# Nanobody variants against a transcriptional regulator from *Salinivibrio*

The target is a transcriptional regulator from *Salinivibrio*; the sequence shown may be one domain of it.

Target sequence: MNNSLNADEMRAELAADAFVAYVRLLSLHSSDKAQAIKEIAGCTGKSEVTVRGWQKRGVQGRDNAVVMCQFAQLRGFYFGIHMLMPTEKVVARYIDIERARLGYAA

Starting nanobody, the first parent: QVQLQESGGGLVQAGGSLRLSCAASGSISSIIETGWYRQAPGKEREFVAAIILGGFTVYADSVKGRFTISRDNAKNTVYLQMNSLKPEDTAVYYCAVVVRRKTTKEYWGQGTQVTVSS

A model of the two together, with the target as the first chain:
């Protein structure tokens, strides 16, 4: 078991998973996940290839995150910028919550 | 690989409350999101509420302020507290989890009926 990820790797993992959650929630208001990707590309002005890459790295650029949060609100759900672009506080909260859920000692 | 069991549905009068439960078992270590969805007859399934990584909660506008999602990590159980219920909340409620390892997979419960009478 490897639990020595550095803060940047943990932040990237959280950002990627938040983006995946965003796409999944948006796809319930679109025909499917492929269409959700097209809508994100449309609202951010980025290519679909770039947007698909965010599934591994999280959304890149604060201005893209802001537009995505505004788009989510238009589509009836909330995403905060700090969810899409996690801070150190968010990383610490993830460690506390997920390690407790997996049964690791506190 | 993940099994989900919903409970807590039933018949309730408008203005009443219900608490739904979703117990997860199996390979739960890779769960990145747990949420509630609903489907009324003749309508498409819609998002209700979710807990995502980092512990943040997300709600549909139609339930915000009335419904609360929470998690009990010791029991691997997620709850949906539904207050101020309306007839338009009538639906089958589904628990779903998103698991991410190499690829992303979704697991769904069988659903529990919520009926709100006027």

Everything reported here, structures and outcomes alike, is computed by a structure prediction model, and no experiment has tested it. Residues are numbered sequentially along each chain.

## CDR2, positions 52 to 55

Round 1 tests I to P at position 52. In the parent, this CDR2 isoleucine lies against the target's F79 and M83, a greasy patch. Once the I52P variant is considered, binding of the binder to the target is expected to decrease greatly relative to the parent, which is kept. The model no longer places the binder with confidence, so no new contacts can be read. Proline's rigid ring may disturb the loop, though that is only an inference.

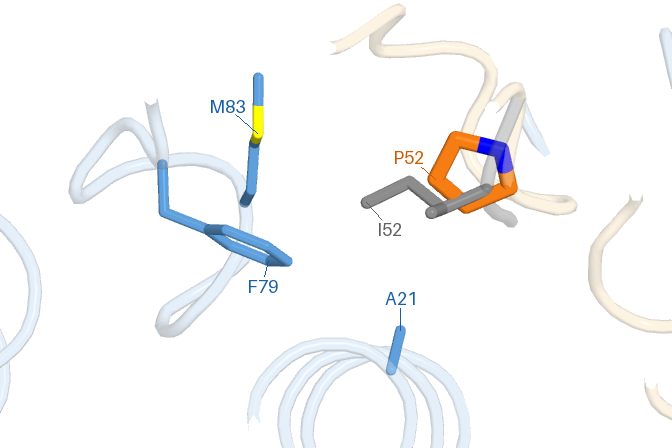
Close-up of I to P at binder position 52, with the variant laid onto the earlier design's pose: old side chain gray, new one orange, and target residues A21, F79 and M83 blue. Here and below, any dashes link polar atoms that lie close in one sampled model; only those that persist from model to model count as bonds in the text.

Round 2 tests G to V at position 54. The parent's glycine has no side chain to offer and meets the target only through a backbone hydrogen bond to R93. The binder is changed by G54V, and what follows for binding is a large predicted enhancement, so this variant becomes the parent. The backbone bond survives, and the valine now touches the target's L14, R93, Y94 and I97. A few contacts elsewhere disappear, including that of the binder's I52 with M83. The likely gain is a nonpolar side chain where there was none, set among largely nonpolar neighbors.

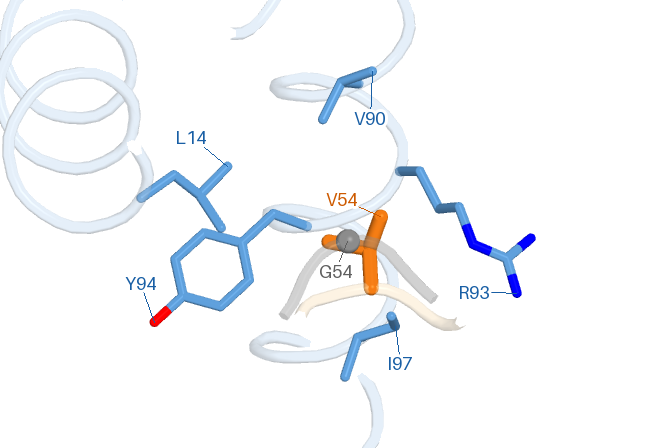
Close-up of G to V at binder position 54, with target residues L14, V90, R93, Y94 and I97.

Round 3 tests L to F at position 53. The parent's leucine sits against D17 and A18 of the target. The L53F variant is predicted to bind the target much worse, and the parent stays. The phenylalanine actually meets more residues, namely L14, A18, M83 and Y94, but it gives up D17, and the neighboring V54 loses L14. Contact number therefore doesn't explain the result; the larger ring may simply fit this space poorly.

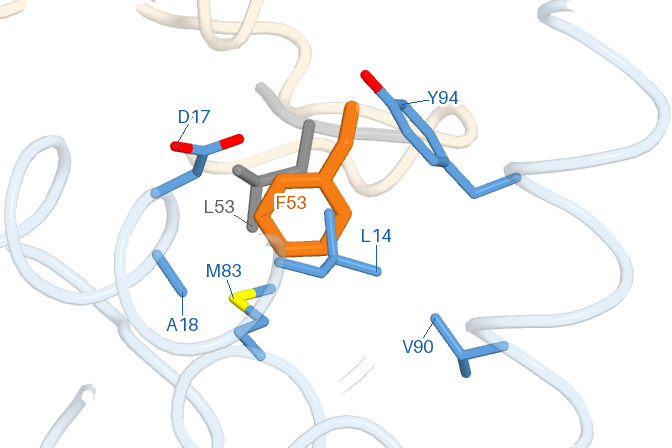
Close-up of L to F at binder position 53, with target residues L14, D17, A18, M83, V90 and Y94.

Round 4 tests G to I at position 55. In the parent this glycine has no lasting contact with the target. When G55I is introduced into the parent, binding to the target is predicted to improve, and the variant is carried forward. The isoleucine reaches V90, R93 and Y94, while in CDR1 the binder's I28 and I31 gain backbone hydrogen bonds to R101 and Y94. V54 gives up L14 and R93 in exchange. As at position 54, a side chain replacing bare glycine probably adds useful contact surface.

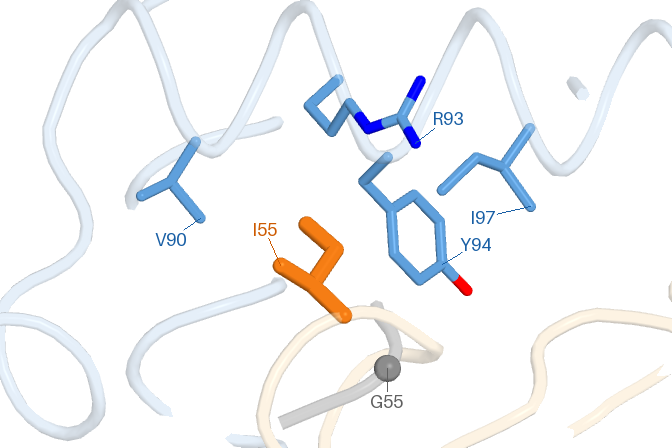
Close-up of G to I at binder position 55, with target residues V90, R93, Y94 and I97.

## The edges of CDR2, with CDR1 and CDR3

Round 5 combines Y to G at position 59 with E to D at position 106. The parent's Y59, late in CDR2, only grazes the target's G76, F77 and Y78, whereas E106 in CDR3 forms a salt bridge with R24 and lies against it. In the model, the Y59G, E106D variant engages the target about as strongly as the parent does, and the parent is retained. G59 touches nothing lasting, but D106 keeps the salt bridge. Aspartate carries the same negative charge on a shorter side chain, which may be why little changes.

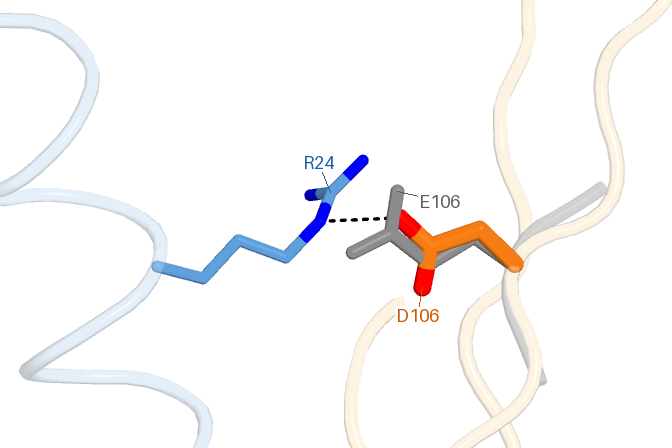
Close-up of E to D at binder position 106, with target residue R24.

Round 6 combines S to H at position 30 with F to T at position 56. The parent's S30 has only light contact with Y94, E98 and R101, while F56 is set among H82, M83 and V90. Once the S30H, F56T variant is considered, binding of the binder to the target is expected to fall far below that of the parent, which remains in place. H30 still makes only slight contact, and T56 keeps M83 alone. Threonine is smaller and more polar than phenylalanine, a plausible cause, although the paired mutations can't be separated here.

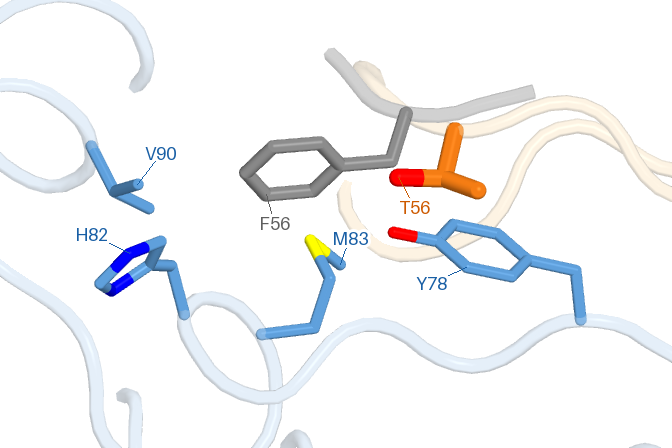
Close-up of F to T at binder position 56, with target residues Y78, H82, M83 and V90.

Round 7 tests I to F at position 55, where the parent's isoleucine meets V90, R93 and Y94. The binder is changed by I55F, and the predicted consequence for binding is no net effect; the parent stays. F55 holds all three contacts and adds I97, and the binder's R71 gains a salt bridge with the target's E98. Both side chains are nonpolar and cover much the same surface, which may explain the tie.

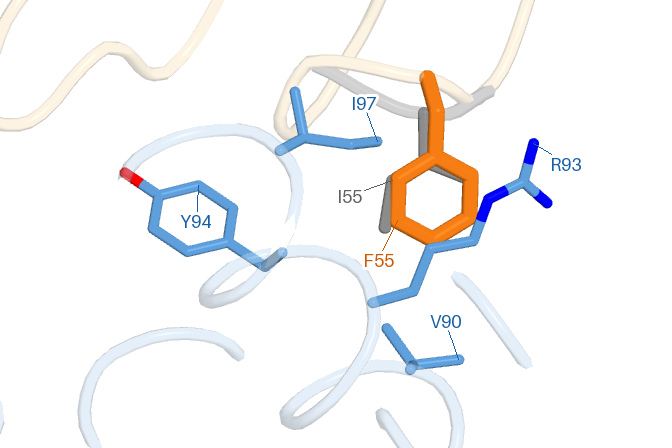
Close-up of I to F at binder position 55, with target residues V90, R93, Y94 and I97.

## CDR3 beside the target's R24 and D17

Round 8 tests E to W at position 106, the residue whose salt bridge holds R24. The E106W variant is predicted to bind the target worse, leaving the parent unchanged. W106 still lies against R24, but the salt bridge is gone, as are both I31 contacts in CDR1. The loss of negative charge opposite an arginine is the likely reason, especially as aspartate kept that charge in round 5 without a predicted penalty.

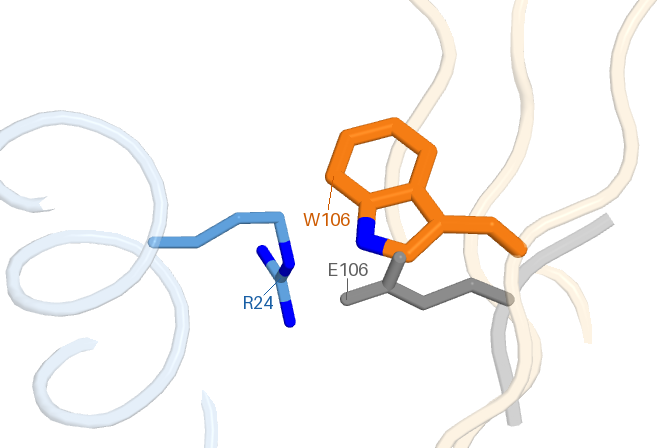
Close-up of E to W at binder position 106, with target residue R24.

Round 9 tests T to Y at position 104. The parent's threonine just brushes the target's V20. When T104Y is introduced into the parent, binding to the target is predicted to improve, and this variant becomes the parent. Y104 hydrogen-bonds to D17 and covers both D17 and V20. Nearby, the binder's R100 gains a salt bridge with E13 but loses its hydrogen bond to the backbone of Q55. Tyrosine offers an aromatic surface and a polar hydroxyl, which probably suits a spot with a nonpolar and an acidic neighbor.

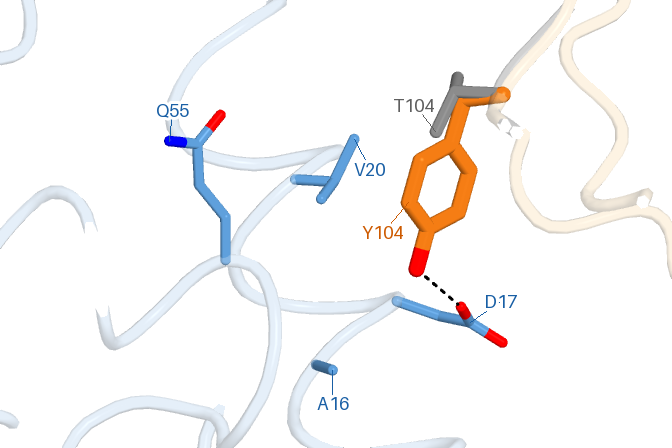
Close-up of T to Y at binder position 104, with target residues A16, D17, V20 and Q55.

Round 10 combines A to P at position 96 with R to H at position 100. The parent's A96 makes only a slight contact with R24, while R100 forms salt bridges with E13 and D17. In the model, the A96P, R100H variant engages the target less strongly than the parent does, so the parent holds. P96 is no closer to the target than before, and H100 has no lasting contact. Losing the arginine's positive charge beside two acids is a reasonable explanation, but A96P may contribute.

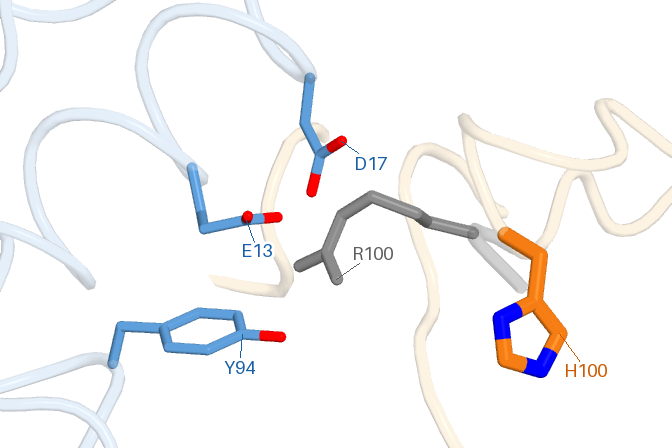
Close-up of R to H at binder position 100, with target residues E13, D17 and Y94.

## CDR2 again, alone and in combination

Round 11 tests F to V at position 56, with the parent's phenylalanine again against H82, M83 and V90. Once the F56V variant is considered, binding of the binder to the target is expected to decrease greatly relative to the parent, which stays. V56 retains only M83. Valine is nonpolar too, so the shortfall is more likely one of size than of greasiness.

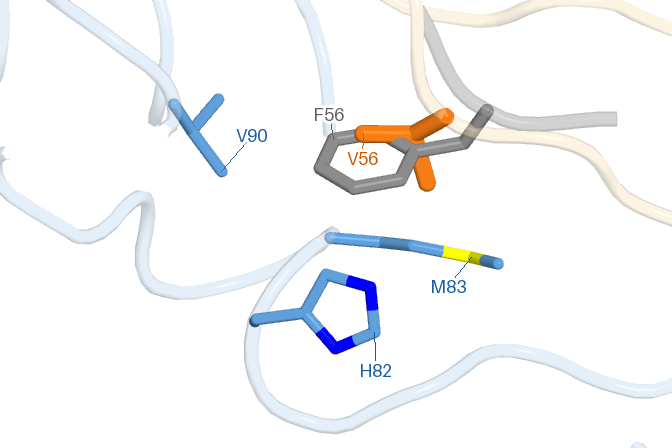
Close-up of F to V at binder position 56, with target residues H82, M83 and V90.

Round 12 combines E to W at position 33 with I to W at position 55. The parent's E33, in CDR1, has a salt bridge with R24; I55 touches V90, R93 and Y94. The binder is changed by E33W and I55W, and what follows for binding is a predicted impairment, so the parent is kept. W33 lies against R24, L25 and L28, and W55 against R93 and I97. Y37 loses its hydrogen bond to R24, and F56 loses H82. Two bulky rings may be displacing their neighbors, but the round doesn't show which matters more.

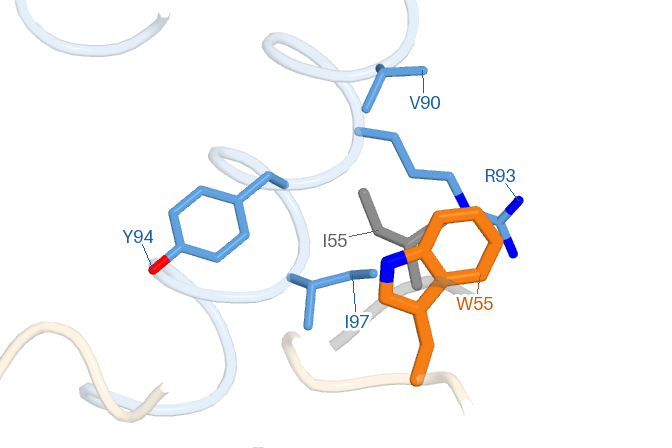
Close-up of I to W at binder position 55, with target residues V90, R93, Y94 and I97.

Round 13 combines I to W at position 55 with F to I at position 56, starting from the same CDR2 contacts. The I55W, F56I variant is predicted to bind the target much worse, and the parent remains. W55 meets V90, R93 and I97, while I56 keeps M83 but not H82 or V90. The smaller residue at 56 is a likely contributor, given round 11, though the share due to W55 is unknown.

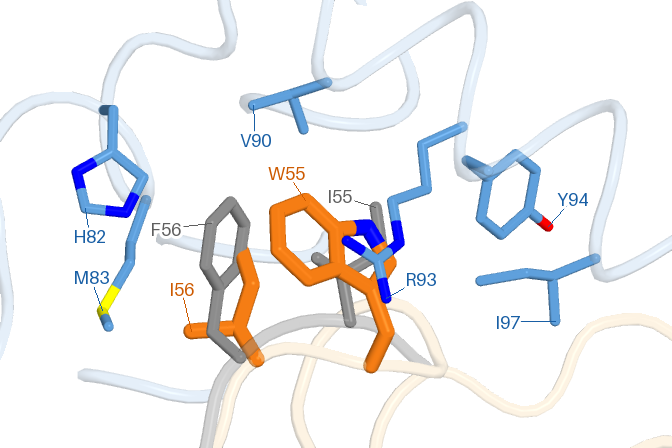
Close-up of I to W at position 55 and F to I at position 56 of the binder, with target residues H82, M83, V90, R93, Y94 and I97.

Round 14 combines I to N at position 55 with Y to Q at position 104. The parent's I55 touches V90, R93 and Y94, and its Y104 hydrogen-bonds to D17 and covers D17 and V20. When I55N and Y104Q are introduced into the parent, binding to the target is predicted to decline sharply, and the parent stays. N55 has no lasting contact, and Q104 keeps only V20. Both replacements give up contact surface, so the loss can't be assigned to either one.

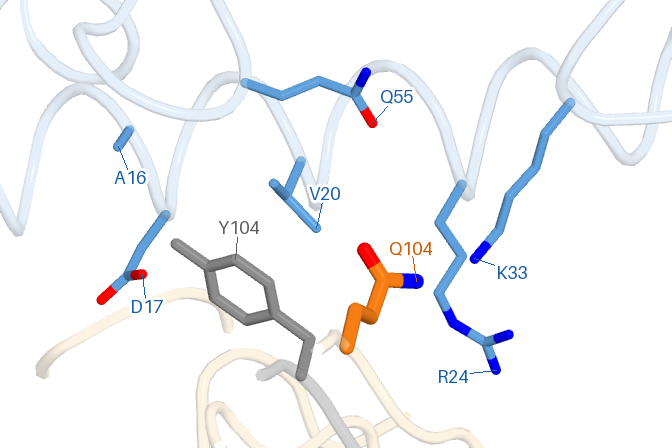
Close-up of Y to Q at binder position 104, with target residues A16, D17, V20, R24, K33 and Q55.

## CDR1 and the residues around it

Round 15 tests I to R at position 32, where the parent's isoleucine lies against D17 and V20. In the model, the I32R variant engages the target less strongly than the parent does, and the parent is retained. This happens even though R32 forms salt bridges with E13 and D17. The binder's R100 already pairs with both acids, so a second positive charge may be largely redundant, while the contact with V20 is lost.

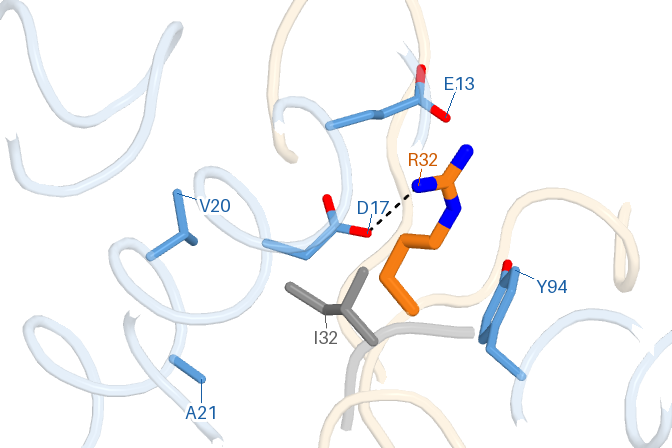
Close-up of I to R at binder position 32, with target residues E13, D17, V20, A21 and Y94.

Round 16 combines E to L at position 33 with I to Q at position 55. The parent's E33 holds R24 by a salt bridge, and I55 touches V90, R93 and Y94. Once the E33L, I55Q variant is considered, binding of the binder to the target is expected to increase relative to the parent, and the variant is carried forward. L33 now lies against A21 and L25. Q55 stays on V90 and R93 and adds a side-chain hydrogen bond to the backbone of V90. New nonpolar contact at 33 and a new polar one at 55 may both help; their shares are unresolved.

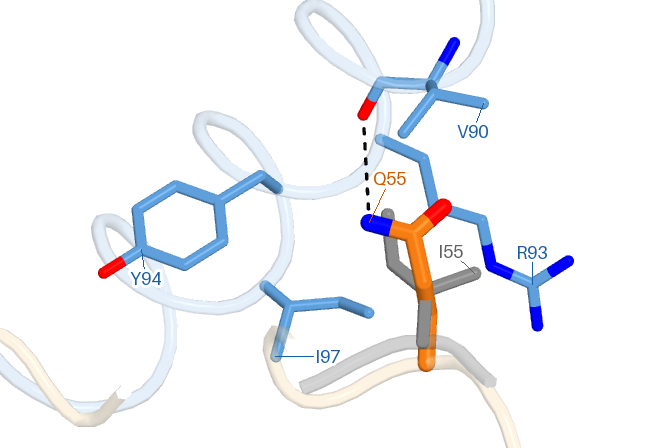
Close-up of I to Q at binder position 55, with target residues V90, R93, Y94 and I97.

Round 17 tests S to R at position 29, where the parent's serine is only marginally in contact with E98 and R101. The binder is changed by S29R, with no net effect predicted for binding, and the parent stays. R29 gains a hydrogen bond to the target's own Y104. One added polar contact at the rim may be too little to matter.

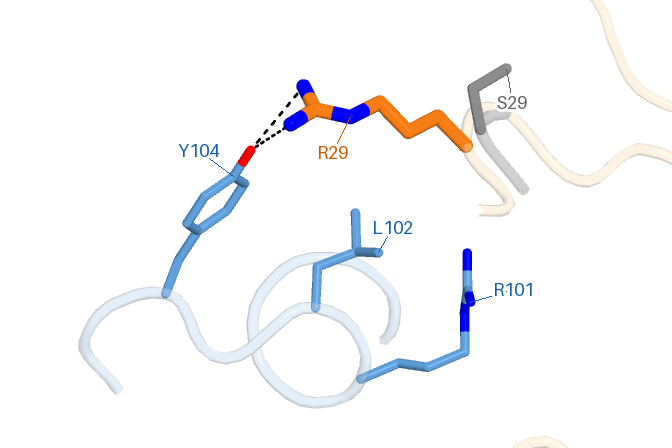
Close-up of S to R at binder position 29, with target residues R101, L102 and Y104.

The best design overall is the round 16 variant, which differs from the start by E33L, G54V, G55Q and T104Y. It is predicted to bind far better than the starting nanobody.

Final design: QVQLQESGGGLVQAGGSLRLSCAASGSISSIILTGWYRQAPGKEREFVAAIILVQFTVYADSVKGRFTISRDNAKNTVYLQMNSLKPEDTAVYYCAVVVRRKTYKEYWGQGTQVTVSS

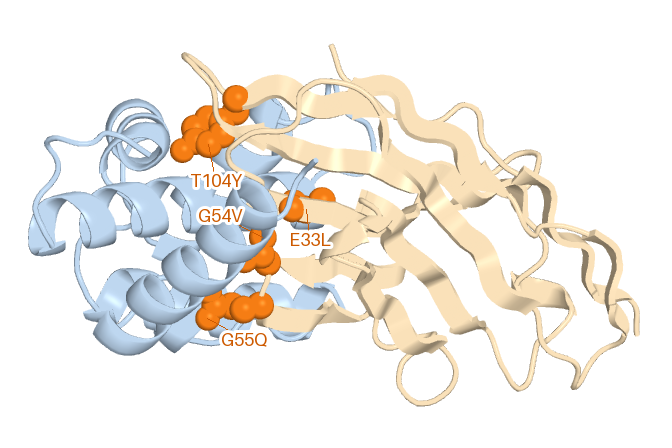
The whole final complex, with the target pale blue, the binder pale orange, and the side chains that differ from the start shown as orange spheres.

## What this target wants from a binder

The predictions favor a CDR2 that presents fitted, mostly nonpolar side chains to the target's helices. Position 56 wants phenylalanine against H82, M83 and V90: valine alone is predicted to cost a great deal, and threonine and isoleucine fare as badly in combinations. Positions 52 and 53 favor the original isoleucine and leucine over the proline and phenylalanine tried there. Valine at 54 clearly beats glycine. Position 55 wants a side chain that reaches V90 and R93; isoleucine and phenylalanine are predicted to serve equally, and glutamine works alongside E33L. Tryptophan and asparagine at 55 appear only in weaker combinations, so their own effects remain open.

In CDR3, the charges should complement the target's. An acid at 106 suits R24, and arginine at 100 suits E13 and D17, though the evidence for arginine comes from a paired change. Tyrosine at 104 is favored over threonine beside D17 and V20.

In CDR1, isoleucine at 32 is preferred to arginine, and leucine at 33 is promising but tested only together with Q55. The main things to avoid are shrinking the residue at 56, removing the negative charge at 106, and assuming that an extra salt bridge or a larger side chain must help.